# Reading a Greasy Groove with Charged Edges: A Minibinder Against a HicB-like Antitoxin

The target is a HicB-like antitoxin domain from Gammaproteobacteria, and the sequence shown may be one domain of a longer protein. Antitoxins of this family typically neutralise a partner toxin. Our binder is a 91-residue minibinder built from helices. Every structure and every outcome here is computed; nothing has been measured at the bench.

Target sequence: MPYPAHITTIDEENGQKAHRIEIGDFDNLHVTATTKEEAVHRASEVLLRTLAIAAQKGERVPSPGALPVNDPDYIMICPLNPGSTPL

Starting binder sequence: SSILEVMKEILKEVVEDIYEENEDDPEGLIERIKNFAKALVEVLEVNEEQVEQLLEIFSIVLYEIMDPDLAEEILEALKEVLEEVVEENQN

This is the structural model for those sequences.
């Protein structure tokens, strides 16, 4: 189940870039990495862990919000990463 | 890491916790793992193919943590529960 997420790119003092992904449907769920690809992978992992913990506790999870149309700063984060190599 | 490795790490952590909490209660152990798997499938909204992939990962994790006879018993219980969940999603 994919969730919409916001990407922010920040230029750091040392010339490196930081890419922050925030999944707004959850409180305080965000990751940062030096490449967008790594940030997406970490966001999928953290999302999967968050959902699994909710399952362990028997808690409900928030429904995914709507993806803003034509906003390049929003992407979908999939906990199982659809299109990945089958298990 | 692949998504398979991430899912295996997560399931291993959860199953180990359940196993340690229920060492002296095999029926409780089986029920706790069934309830976790059912909730996980519902939360992730997985399809039939993904359920089969999830069962394969559970198999690997269970055989790493406990003896084969218990692992097989739990896997059979998981298959029954998750087949029921998939059938409900189709109706």
């Amino acid at each position: 189940m994919p969730y919409p997420a916001h990407i922010t790119t920040i230029d750091e003092e040392n010339g490196q870039k930081a890419h922050r992904i925030e999944i707004g449907d959850f409180d305080n769920l965000h990751v940062t990495a030096t490449t967008k690809e790594e940030a997406v992978h970490r966001a999928s992992e953290v999302l999967l862990r968050t959902l699994a913990i909710a399952a362990q506790k028997g808690e409900r999870v928030p429904s995914p919000g709507a993806l803003p149309v034509n906003d390049p700063d929003y992407i979908m984060i999939c906990p199982l990463n659809p299109g990945s190599t089958p298990l | 890491s692949s998504i398979l490795e991430v899912m295996k790490e997560i399931l291993k952590e959860v199953v180990e916790d359940i196993y340690e909490e229920n060492e002296d209660d095999p029926e409780g152990l089986i029920e706790r793992i069934k309830n976790f798997a059912k909730a996980l499938v519902e939360v992730l909204e997985v399809n039939e193919e993904q359920v089969e992939q999830l069962l394969e990962i559970f198999s690997i994790v269970l055989y790493e943590i406990m003896d084969p006879d218990l692992a097989e018993e739990i896997l059979e219980a998981l298959k029954e529960v998750l087949e029921e969940v998939v059938e409900e999603n189709q109706n």

Here is the chemical problem. The target offers a helix whose exposed face is oily: Leu48, Leu51, Ala52 and Ala55. Around it sit charged residues, including Glu38, Arg42, Glu45 and Arg49. Loops supply more oily surface through Met1, Val61, Pro79 and Leu80. A binder must cover the grease without burying charge unpaired.

The starting design lays two helices here. From binder helix 1, Ile3, Met7 and Ile10 meet Leu48, while Glu13 pairs with target Arg49. From helix 2, Phe36, Ala39, Leu40, Val43 and Leu44 cover the oily face. This is our first reference. In each round, ask yourself what you would expect before I tell you.

## Round 1: Glu45 to Val, Leu54 to Asp

Two swaps come together. Binder Glu45 sits in the loop after helix 2 and rests against target Met1. Leu54, on helix 3, has no steady target contact. The pair is predicted to be strongly harmful, so the reference stands. The model finds no trustworthy placement for the binder, leaving no new contacts to read. One possible reason is that Asp puts a charge where an oily side chain had been, disturbing the binder itself, but the pair cannot be separated.

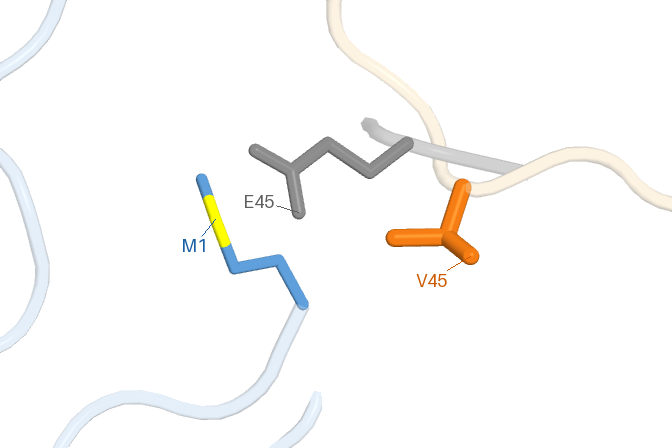
Close-up of Glu45 to Val, old side chain gray, new one orange and target Met1 blue, with the variant laid onto the earlier design's pose. The close-ups each come from a single predicted structure, whose polar contacts are dashed; some don't hold up in repeat predictions, and the text doesn't count them.

## Round 2: Leu4 to Ser, Ile10 to Phe, Gln53 to Tyr

Now three swaps. Ile10, on helix 1, lies against target Leu48 and Arg49. Leu4 on the same helix and Gln53 on helix 3 make no steady contact with the target. Together, the changes are expected to reduce affinity severely, and we keep the reference. Again the model cannot settle the complex. Phe is bulkier than Ile and may fit poorly at position 10, though either of the other swaps could share the blame.

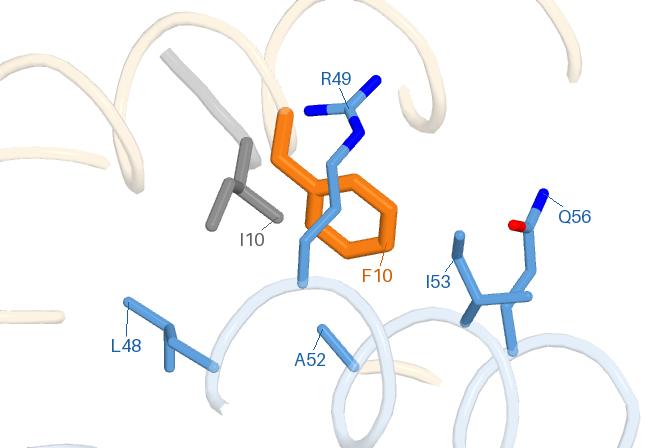
Close-up of Ile10 to Phe, with target Leu48, Arg49, Ala52, Ile53 and Gln56.

## Round 3: Met7 to Ala, Ile10 to Tyr

Both swaps are on helix 1. Met7 touches target Leu48; Ile10 touches Leu48 and Arg49. One side chain shrinks while the other grows and gains a hydroxyl. The result is a much poorer predicted binder, and the reference is unchanged. No reliable pose emerges. Ala probably gives up oily surface that Met offered to Leu48, while Tyr may be too large for its place; the round does not tell us which matters more.

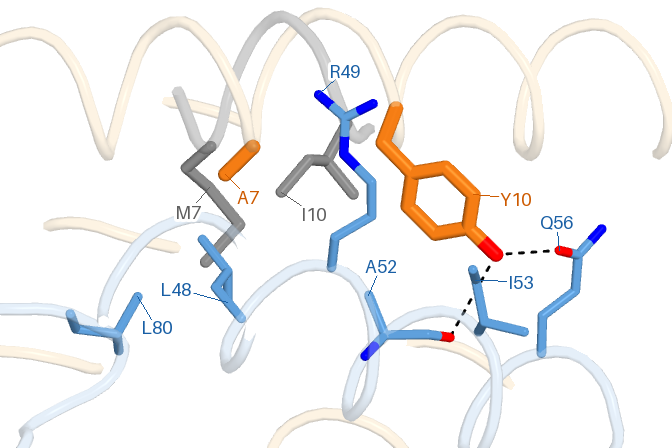
Close-up of Met7 to Ala and Ile10 to Tyr, with target Leu48, Arg49, Ala52, Ile53, Gln56 and Leu80.

## Round 4: Val43 to Tyr

A single swap, so whatever happens belongs to it. Val43, on helix 2, touches target Leu51 and Val61. Replacing it with Tyr is predicted to be highly beneficial, and Tyr43 enters the reference.

The new side chain reaches Ala54, Ala55 and Val61, and hydrogen-bonds to the backbone of Glu59. Nearby, Phe36 gains Ala52, while Leu40 loses Ala55 and Leu44 loses Leu51. The likely reason is size plus a polar tip: the ring covers more oily surface than Val can, and the hydroxyl finds a partner.

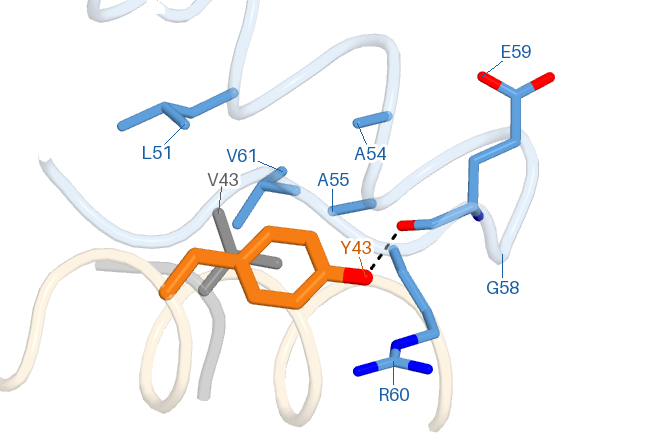
Close-up of Val43 to Tyr, with target Leu51, Ala54, Ala55, Gly58, Glu59, Arg60 and Val61.

## Round 5: Ile3 to Glu, Leu40 to Phe, Leu44 to Val

Three swaps again. Ile3, near the start of helix 1, touches target Leu48 and Leu80. On helix 2, Leu40 covers Ala52, and Leu44 meets Leu48, Pro79 and Leu80 while its backbone hydrogen-bonds with that of Met1. The predicted effect is plainly positive, and all three swaps join the reference.

Glu3 now rests on Pro82. Phe40 reaches both Leu48 and Ala52. Val44 keeps its earlier contacts and adds Leu51. Tyr43 also gains Leu51 and a backbone hydrogen bond with Met1, and Asp17 hydrogen-bonds to Gln56. Phe40's larger oily surface is a plausible contributor, but the credit cannot be divided.

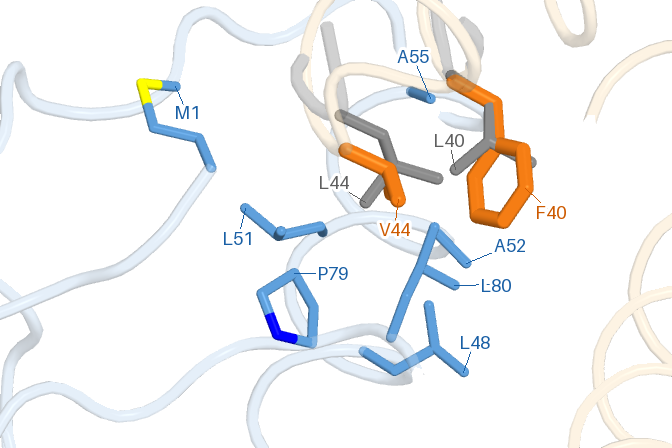
Close-up of Leu40 to Phe and Leu44 to Val, with target Met1, Leu48, Leu51, Ala52, Ala55, Pro79 and Leu80.

## Round 6: Ile10 to Leu, Phe36 to Met, Phe40 to Leu

All three swaps exchange one oily residue for another. Ile10 touches target Leu48 and Arg49; Phe36 covers Ala52, Ala55 and Gln56; Phe40 covers Leu48 and Ala52. Oily for oily sounds gentle, yet the set is predicted to be severely deleterious. The reference holds. With no dependable pose, we have no new contacts to inspect. Losing two aromatic rings at once may well cost coverage of the target helix.

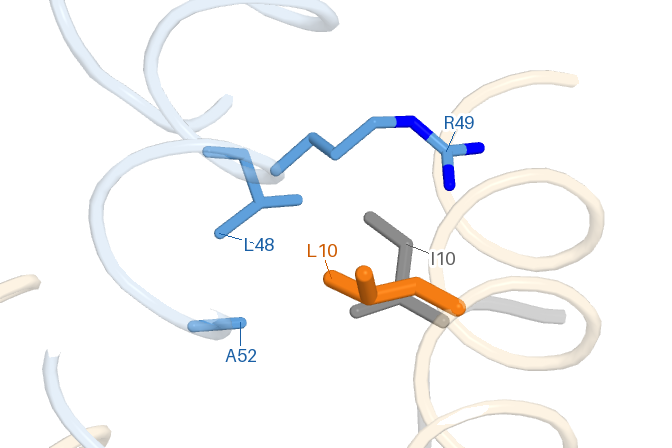
Close-up of Ile10 to Leu, with target Leu48, Arg49 and Ala52.

## Round 7: Val6 to Ile, Tyr43 to Val, Val44 to Asn

Val6 on helix 1 sits against target Glu45. Tyr43 spans Leu51, Ala54, Ala55 and Val61, with its hydrogen bond to the Glu59 backbone. Val44 lies among Leu48, Leu51, Pro79 and Leu80. The backbones of 43 and 44 both hydrogen-bond with Met1.

The three swaps together are expected to reduce affinity drastically, so none is carried forward. The complex has no trustworthy pose. Val43 returns to the smaller starting residue, and Asn44 sets a polar group among oily ones; both plausibly hurt.

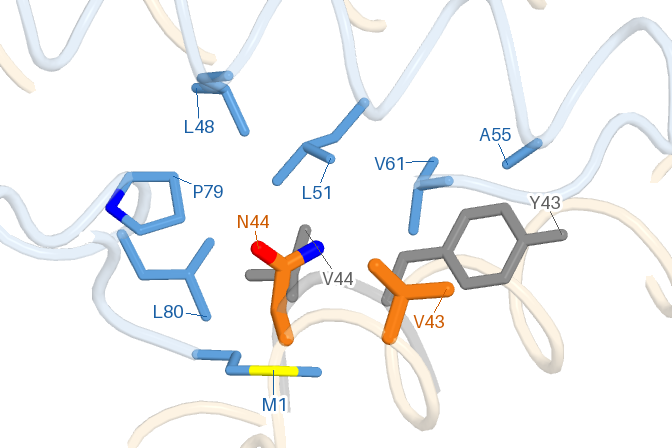
Close-up of Tyr43 to Val and Val44 to Asn, with target Met1, Leu48, Leu51, Ala55, Val61, Pro79 and Leu80.

## Round 8: Ile10 to Val

Here position 10 changes alone. Ile10 touches target Leu48 and Arg49, and Val is slightly smaller. The swap is predicted to be neutral, and the reference keeps Ile. Val10 still meets Arg49 but no longer Leu48. Val is also oily and branched, much like Ile, which may be why the small trim is tolerated.

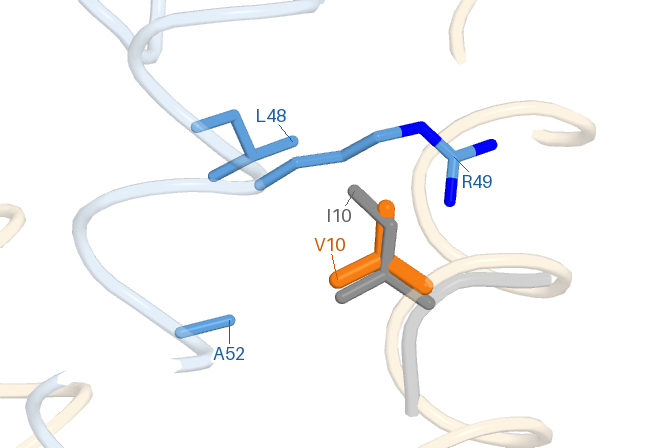
Close-up of Ile10 to Val, with target Leu48, Arg49 and Ala52.

## Round 9: Met7 to Gln, Tyr43 to Met

Met7 touches target Leu48. Tyr43 holds its oily patch, the Glu59 backbone and, through its own backbone, Met1. Making both swaps gives a far poorer predicted binder, and the reference remains.

This time there is a pose to read. Gln7 moves to Leu80, touching it and hydrogen-bonding to its backbone. Met43 keeps Leu51, Ala54, Ala55 and Val61 but loses both hydrogen bonds. Asp17 loses Gln56, and Val44 loses Leu51. Met has no hydroxyl to replace Tyr's, which may explain part of the drop.

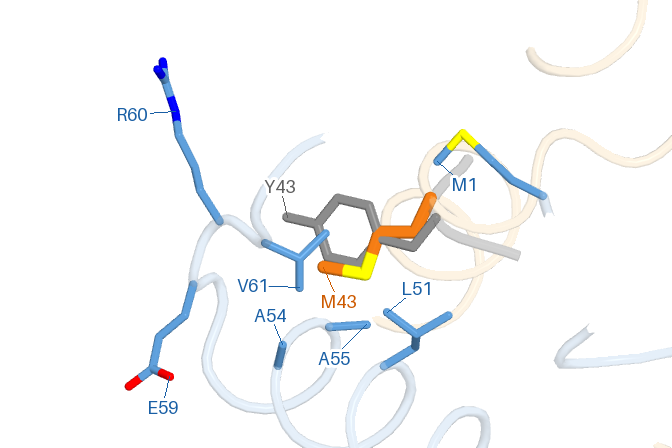
Close-up of Tyr43 to Met, with target Met1, Leu51, Ala54, Ala55, Glu59, Arg60 and Val61.

## Round 10: Val14 to Ala, Phe36 to Ile, Ala39 to Pro

Val14, on helix 1, touches target Gln56. On helix 2, Phe36 covers Ala52, Ala55 and Gln56, and Ala39 touches Ala55. The combination is predicted to be extremely harmful; the reference stays put. The model offers no reliable placement. Pro commonly disrupts a helix, so Ala39 to Pro is a natural suspect, though the other two swaps also remove oily bulk.

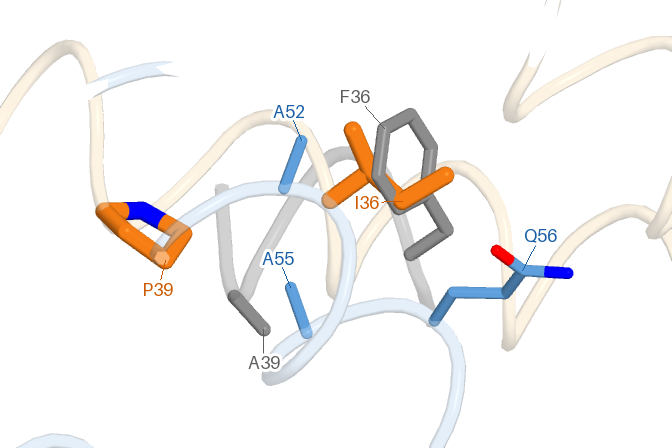
Close-up of Phe36 to Ile and Ala39 to Pro, with target Ala52, Ala55 and Gln56.

## Round 11: Gln53 to Phe

Gln53, on helix 3, has no steady target contact in the reference. Swapping it for Phe is predicted to be harmless but no real gain, so Gln stays. Phe53 finds Pro86, and Glu3 picks up a hydrogen bond to Ser84. More contacts, then, without a better prediction; the contacts alone do not explain why.

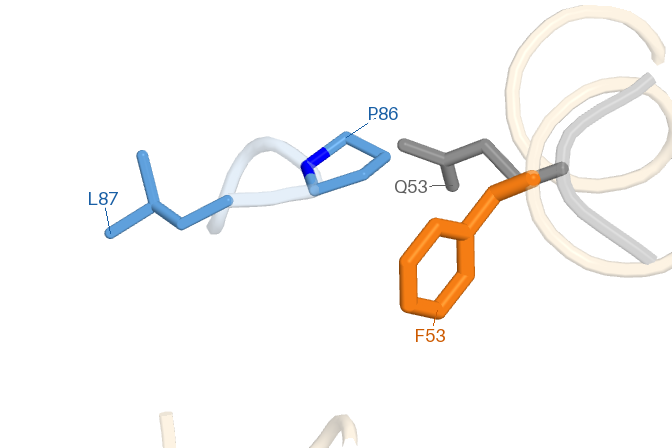
Close-up of Gln53 to Phe, with target Pro86 and Leu87.

## Round 12: Glu13 to Asp

Glu13, on helix 1, had a salt bridge to target Arg49 in the starting design, but shows no steady contact in the current reference. Asp keeps the negative charge on a shorter arm. The predicted effect is essentially nil, and Glu is retained. Asp13 does form a salt bridge with Arg49. Since the charge is the same, a similar outcome is unsurprising.

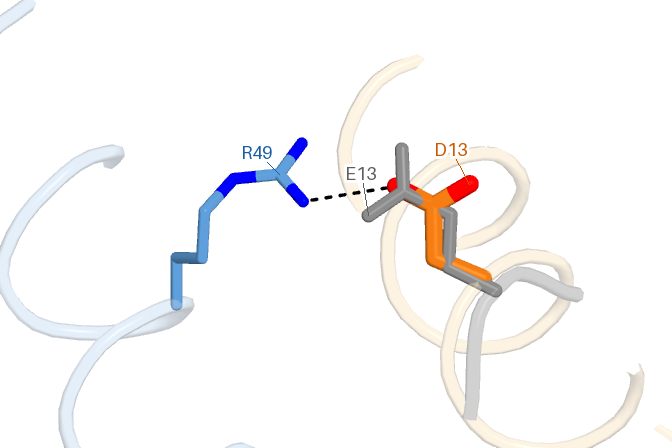
Close-up of Glu13 to Asp, with target Arg49.

## Round 13: Ser2 to Arg, Glu5 to Arg

Two swaps add positive charge near the start of helix 1. Neither Ser2 nor Glu5 has a steady target contact. The pair is expected to enhance affinity by a clear margin, and both arginines enter the reference.

Arg2 forms salt bridges with target Glu38 and Glu45 and rests against His41, despite sitting close to the like charge of Arg42. Arg5 makes no steady contact. Opposite charges meeting at position 2 is the likeliest reason, but position 5 was not tested alone.

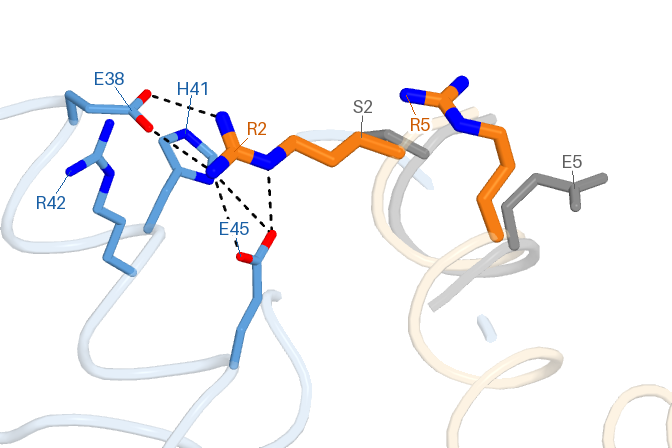
Close-up of Ser2 to Arg and Glu5 to Arg, with target Glu38, His41, Arg42 and Glu45.

## Round 14: Tyr43 to Gln

Position 43 again, now alone. Tyr43 covers target Leu51, Ala54, Ala55 and Val61, and hydrogen-bonds to the Glu59 backbone. With Gln the design is a poorer predicted binder, and Tyr stays in the reference.

Gln43 keeps the hydrogen bond to Glu59 and the touch on Val61, but loses the rest, including the backbone bond with Met1. Val44 loses Leu48, and Gln50 and Gln53 lose Leu87. The hydrogen bond alone seems insufficient; a polar chain is a weak substitute for an aromatic ring on oily ground.

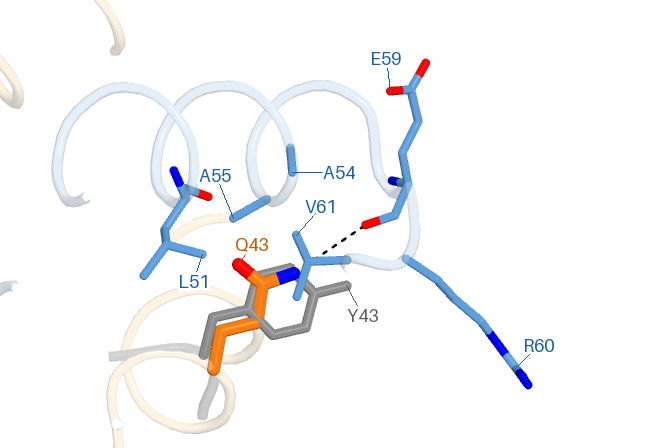
Close-up of Tyr43 to Gln, with target Leu51, Ala54, Ala55, Glu59, Arg60 and Val61.

## Round 15: Phe40 to Leu, Ile57 to Tyr

Phe40 covers target Leu48 and Ala52; Ile57, on helix 3, has no steady contact. The two swaps are predicted to be deleterious, and the reference is kept. Leu40 holds Ala52 but loses Leu48, while Tyr57 still finds nothing steady. Arg2 now also lies against Glu45, and Glu3 hydrogen-bonds to His41, without rescuing the prediction. The smaller side chain at 40 probably contributes, though Tyr57 may matter too.

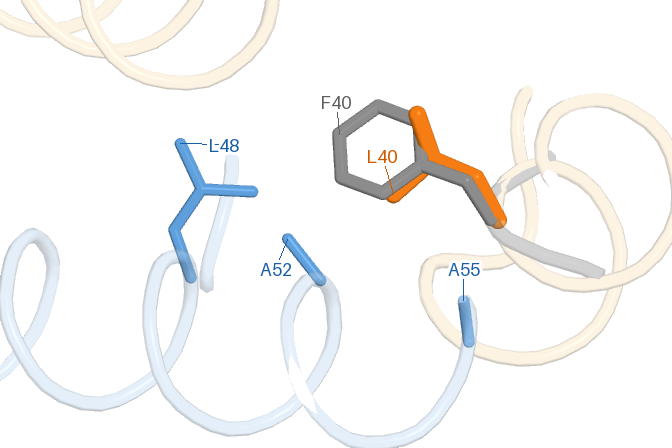
Close-up of Phe40 to Leu, with target Leu48, Ala52 and Ala55.

## Round 16: Met7 to Leu, Ile10 to Glu, Phe36 to Gln

Met7 touches target Leu48, Ile10 touches Leu48 and Arg49, and Phe36 covers Ala52, Ala55 and Gln56. The three swaps are predicted to be profoundly harmful, and the reference does not move. No dependable pose survives. Two oily side chains become charged or polar, which likely weakens the grip on the oily helix.

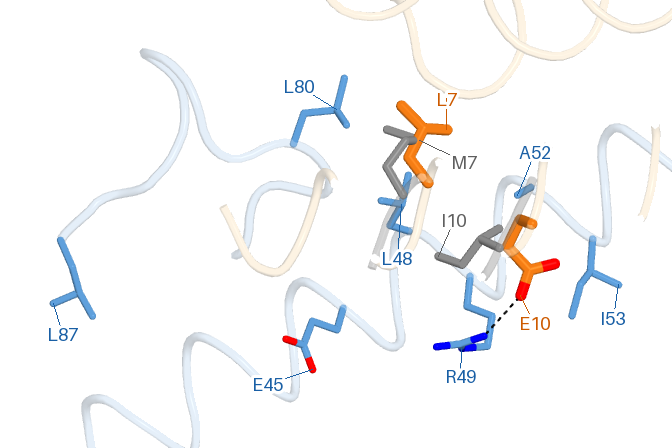
Close-up of Met7 to Leu and Ile10 to Glu, with target Glu45, Leu48, Arg49, Ala52, Ile53, Leu80 and Leu87.

## Round 17: Asp17 to Asn, Phe36 to Trp

Asp17, on helix 1, hydrogen-bonds to target Gln56. Phe36 covers Ala52, Ala55 and Gln56. The predicted effect of swapping both is negative, so the reference keeps Asp and Phe.

Trp36 retains all three contacts and adds a hydrogen bond to the Ala52 backbone, while Asn17 makes only marginal contact with Gln56. Elsewhere, Met7 gains Leu80, but Val14 loses Gln56, Tyr43 its backbone bond with Met1, and Gln50 Leu87. Trp's extra bulk may shift its neighbours, though Asn17 could be responsible instead.

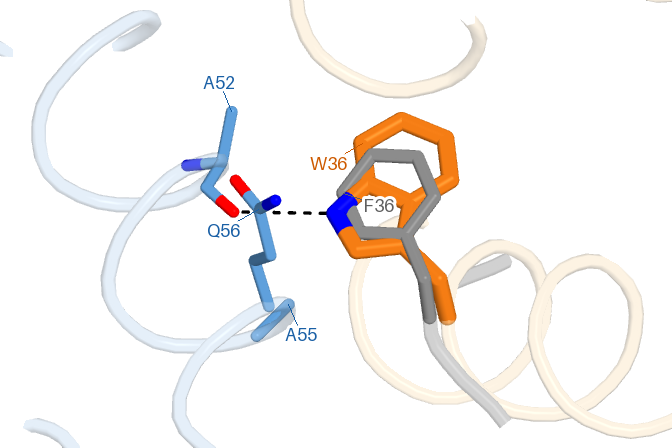
Close-up of Phe36 to Trp, with target Ala52, Ala55 and Gln56.

## Round 18: Leu4 to Tyr, Tyr43 to Phe, Ile57 to Leu

Leu4 only grazes target Leu87, and Ile57 has no steady contact. Tyr43 has its oily patch and hydrogen bonds. Together these swaps are predicted to be neutral, and the reference is retained.

Phe43 keeps Leu51, Ala54, Ala55 and Val61 but loses the bonds to Glu59 and Met1. Tyr4 and Leu57 both reach Leu87; Gln50 trades Leu87 for Leu80, and Gln53 gains Pro86. The ring at 43 preserves the oily contacts, and the new ones elsewhere may offset the lost hydrogen bonds.

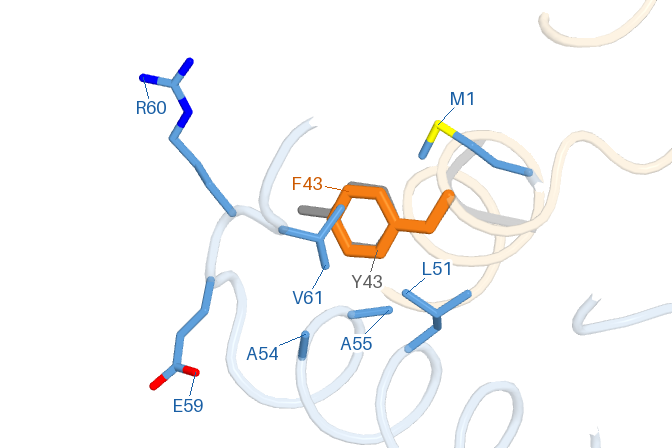
Close-up of Tyr43 to Phe, with target Met1, Leu51, Ala54, Ala55, Glu59, Arg60 and Val61.

## The design we end with

The best design is the reference set in round 13. It carries Arg2, Glu3, Arg5, Phe40, Tyr43 and Val44, and is a far better predicted binder than the start.

Final binder sequence: SRELRVMKEILKEVVEDIYEENEDDPEGLIERIKNFAKAFVEYVEVNEEQVEQLLEIFSIVLYEIMDPDLAEEILEALKEVLEEVVEENQN

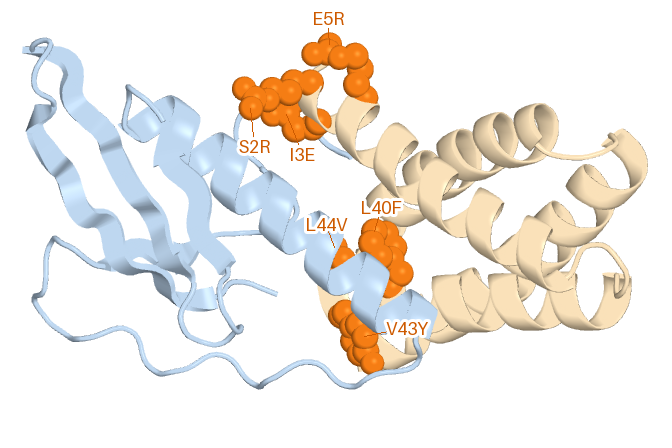
The whole final complex, target pale blue and binder pale orange, with side chains that differ from the start shown as orange spheres.

## What this target wants from a binder

The predictions favor an aromatic side chain at binder position 43, against target Leu51, Ala54, Ala55 and Val61. This is the best-supported lesson: Tyr beats Val and Gln in single swaps. Met fails in company, and Phe holds level in company, so the ring seems to matter more than the hydroxyl.

Phe at 36 and 40 suits the oily helix around Ala52. Every replacement tried at either position, once Phe was there, sits in a losing set, but always alongside other swaps. Position 10 favors a compact, branched oily residue: Val matches Ile, while Phe, Tyr, Leu and Glu appear only in failed combinations. Met7 and Val44 also look worth keeping oily, with the same caution.

At the charged edge, the predictions favor Arg at position 2, facing Glu38 and Glu45, and an acid at 13, facing Arg49, where Glu and Asp perform alike. Arg5's own value is unknown.

What should be avoided? Polar side chains over the oily helix, proline within binder helix 2, and the assumption that an added contact means a stronger binder. Gln53 to Phe gained contacts and no predicted advantage. Above all, test swaps singly where you can: the clearest lessons here come from the rounds that changed just one residue.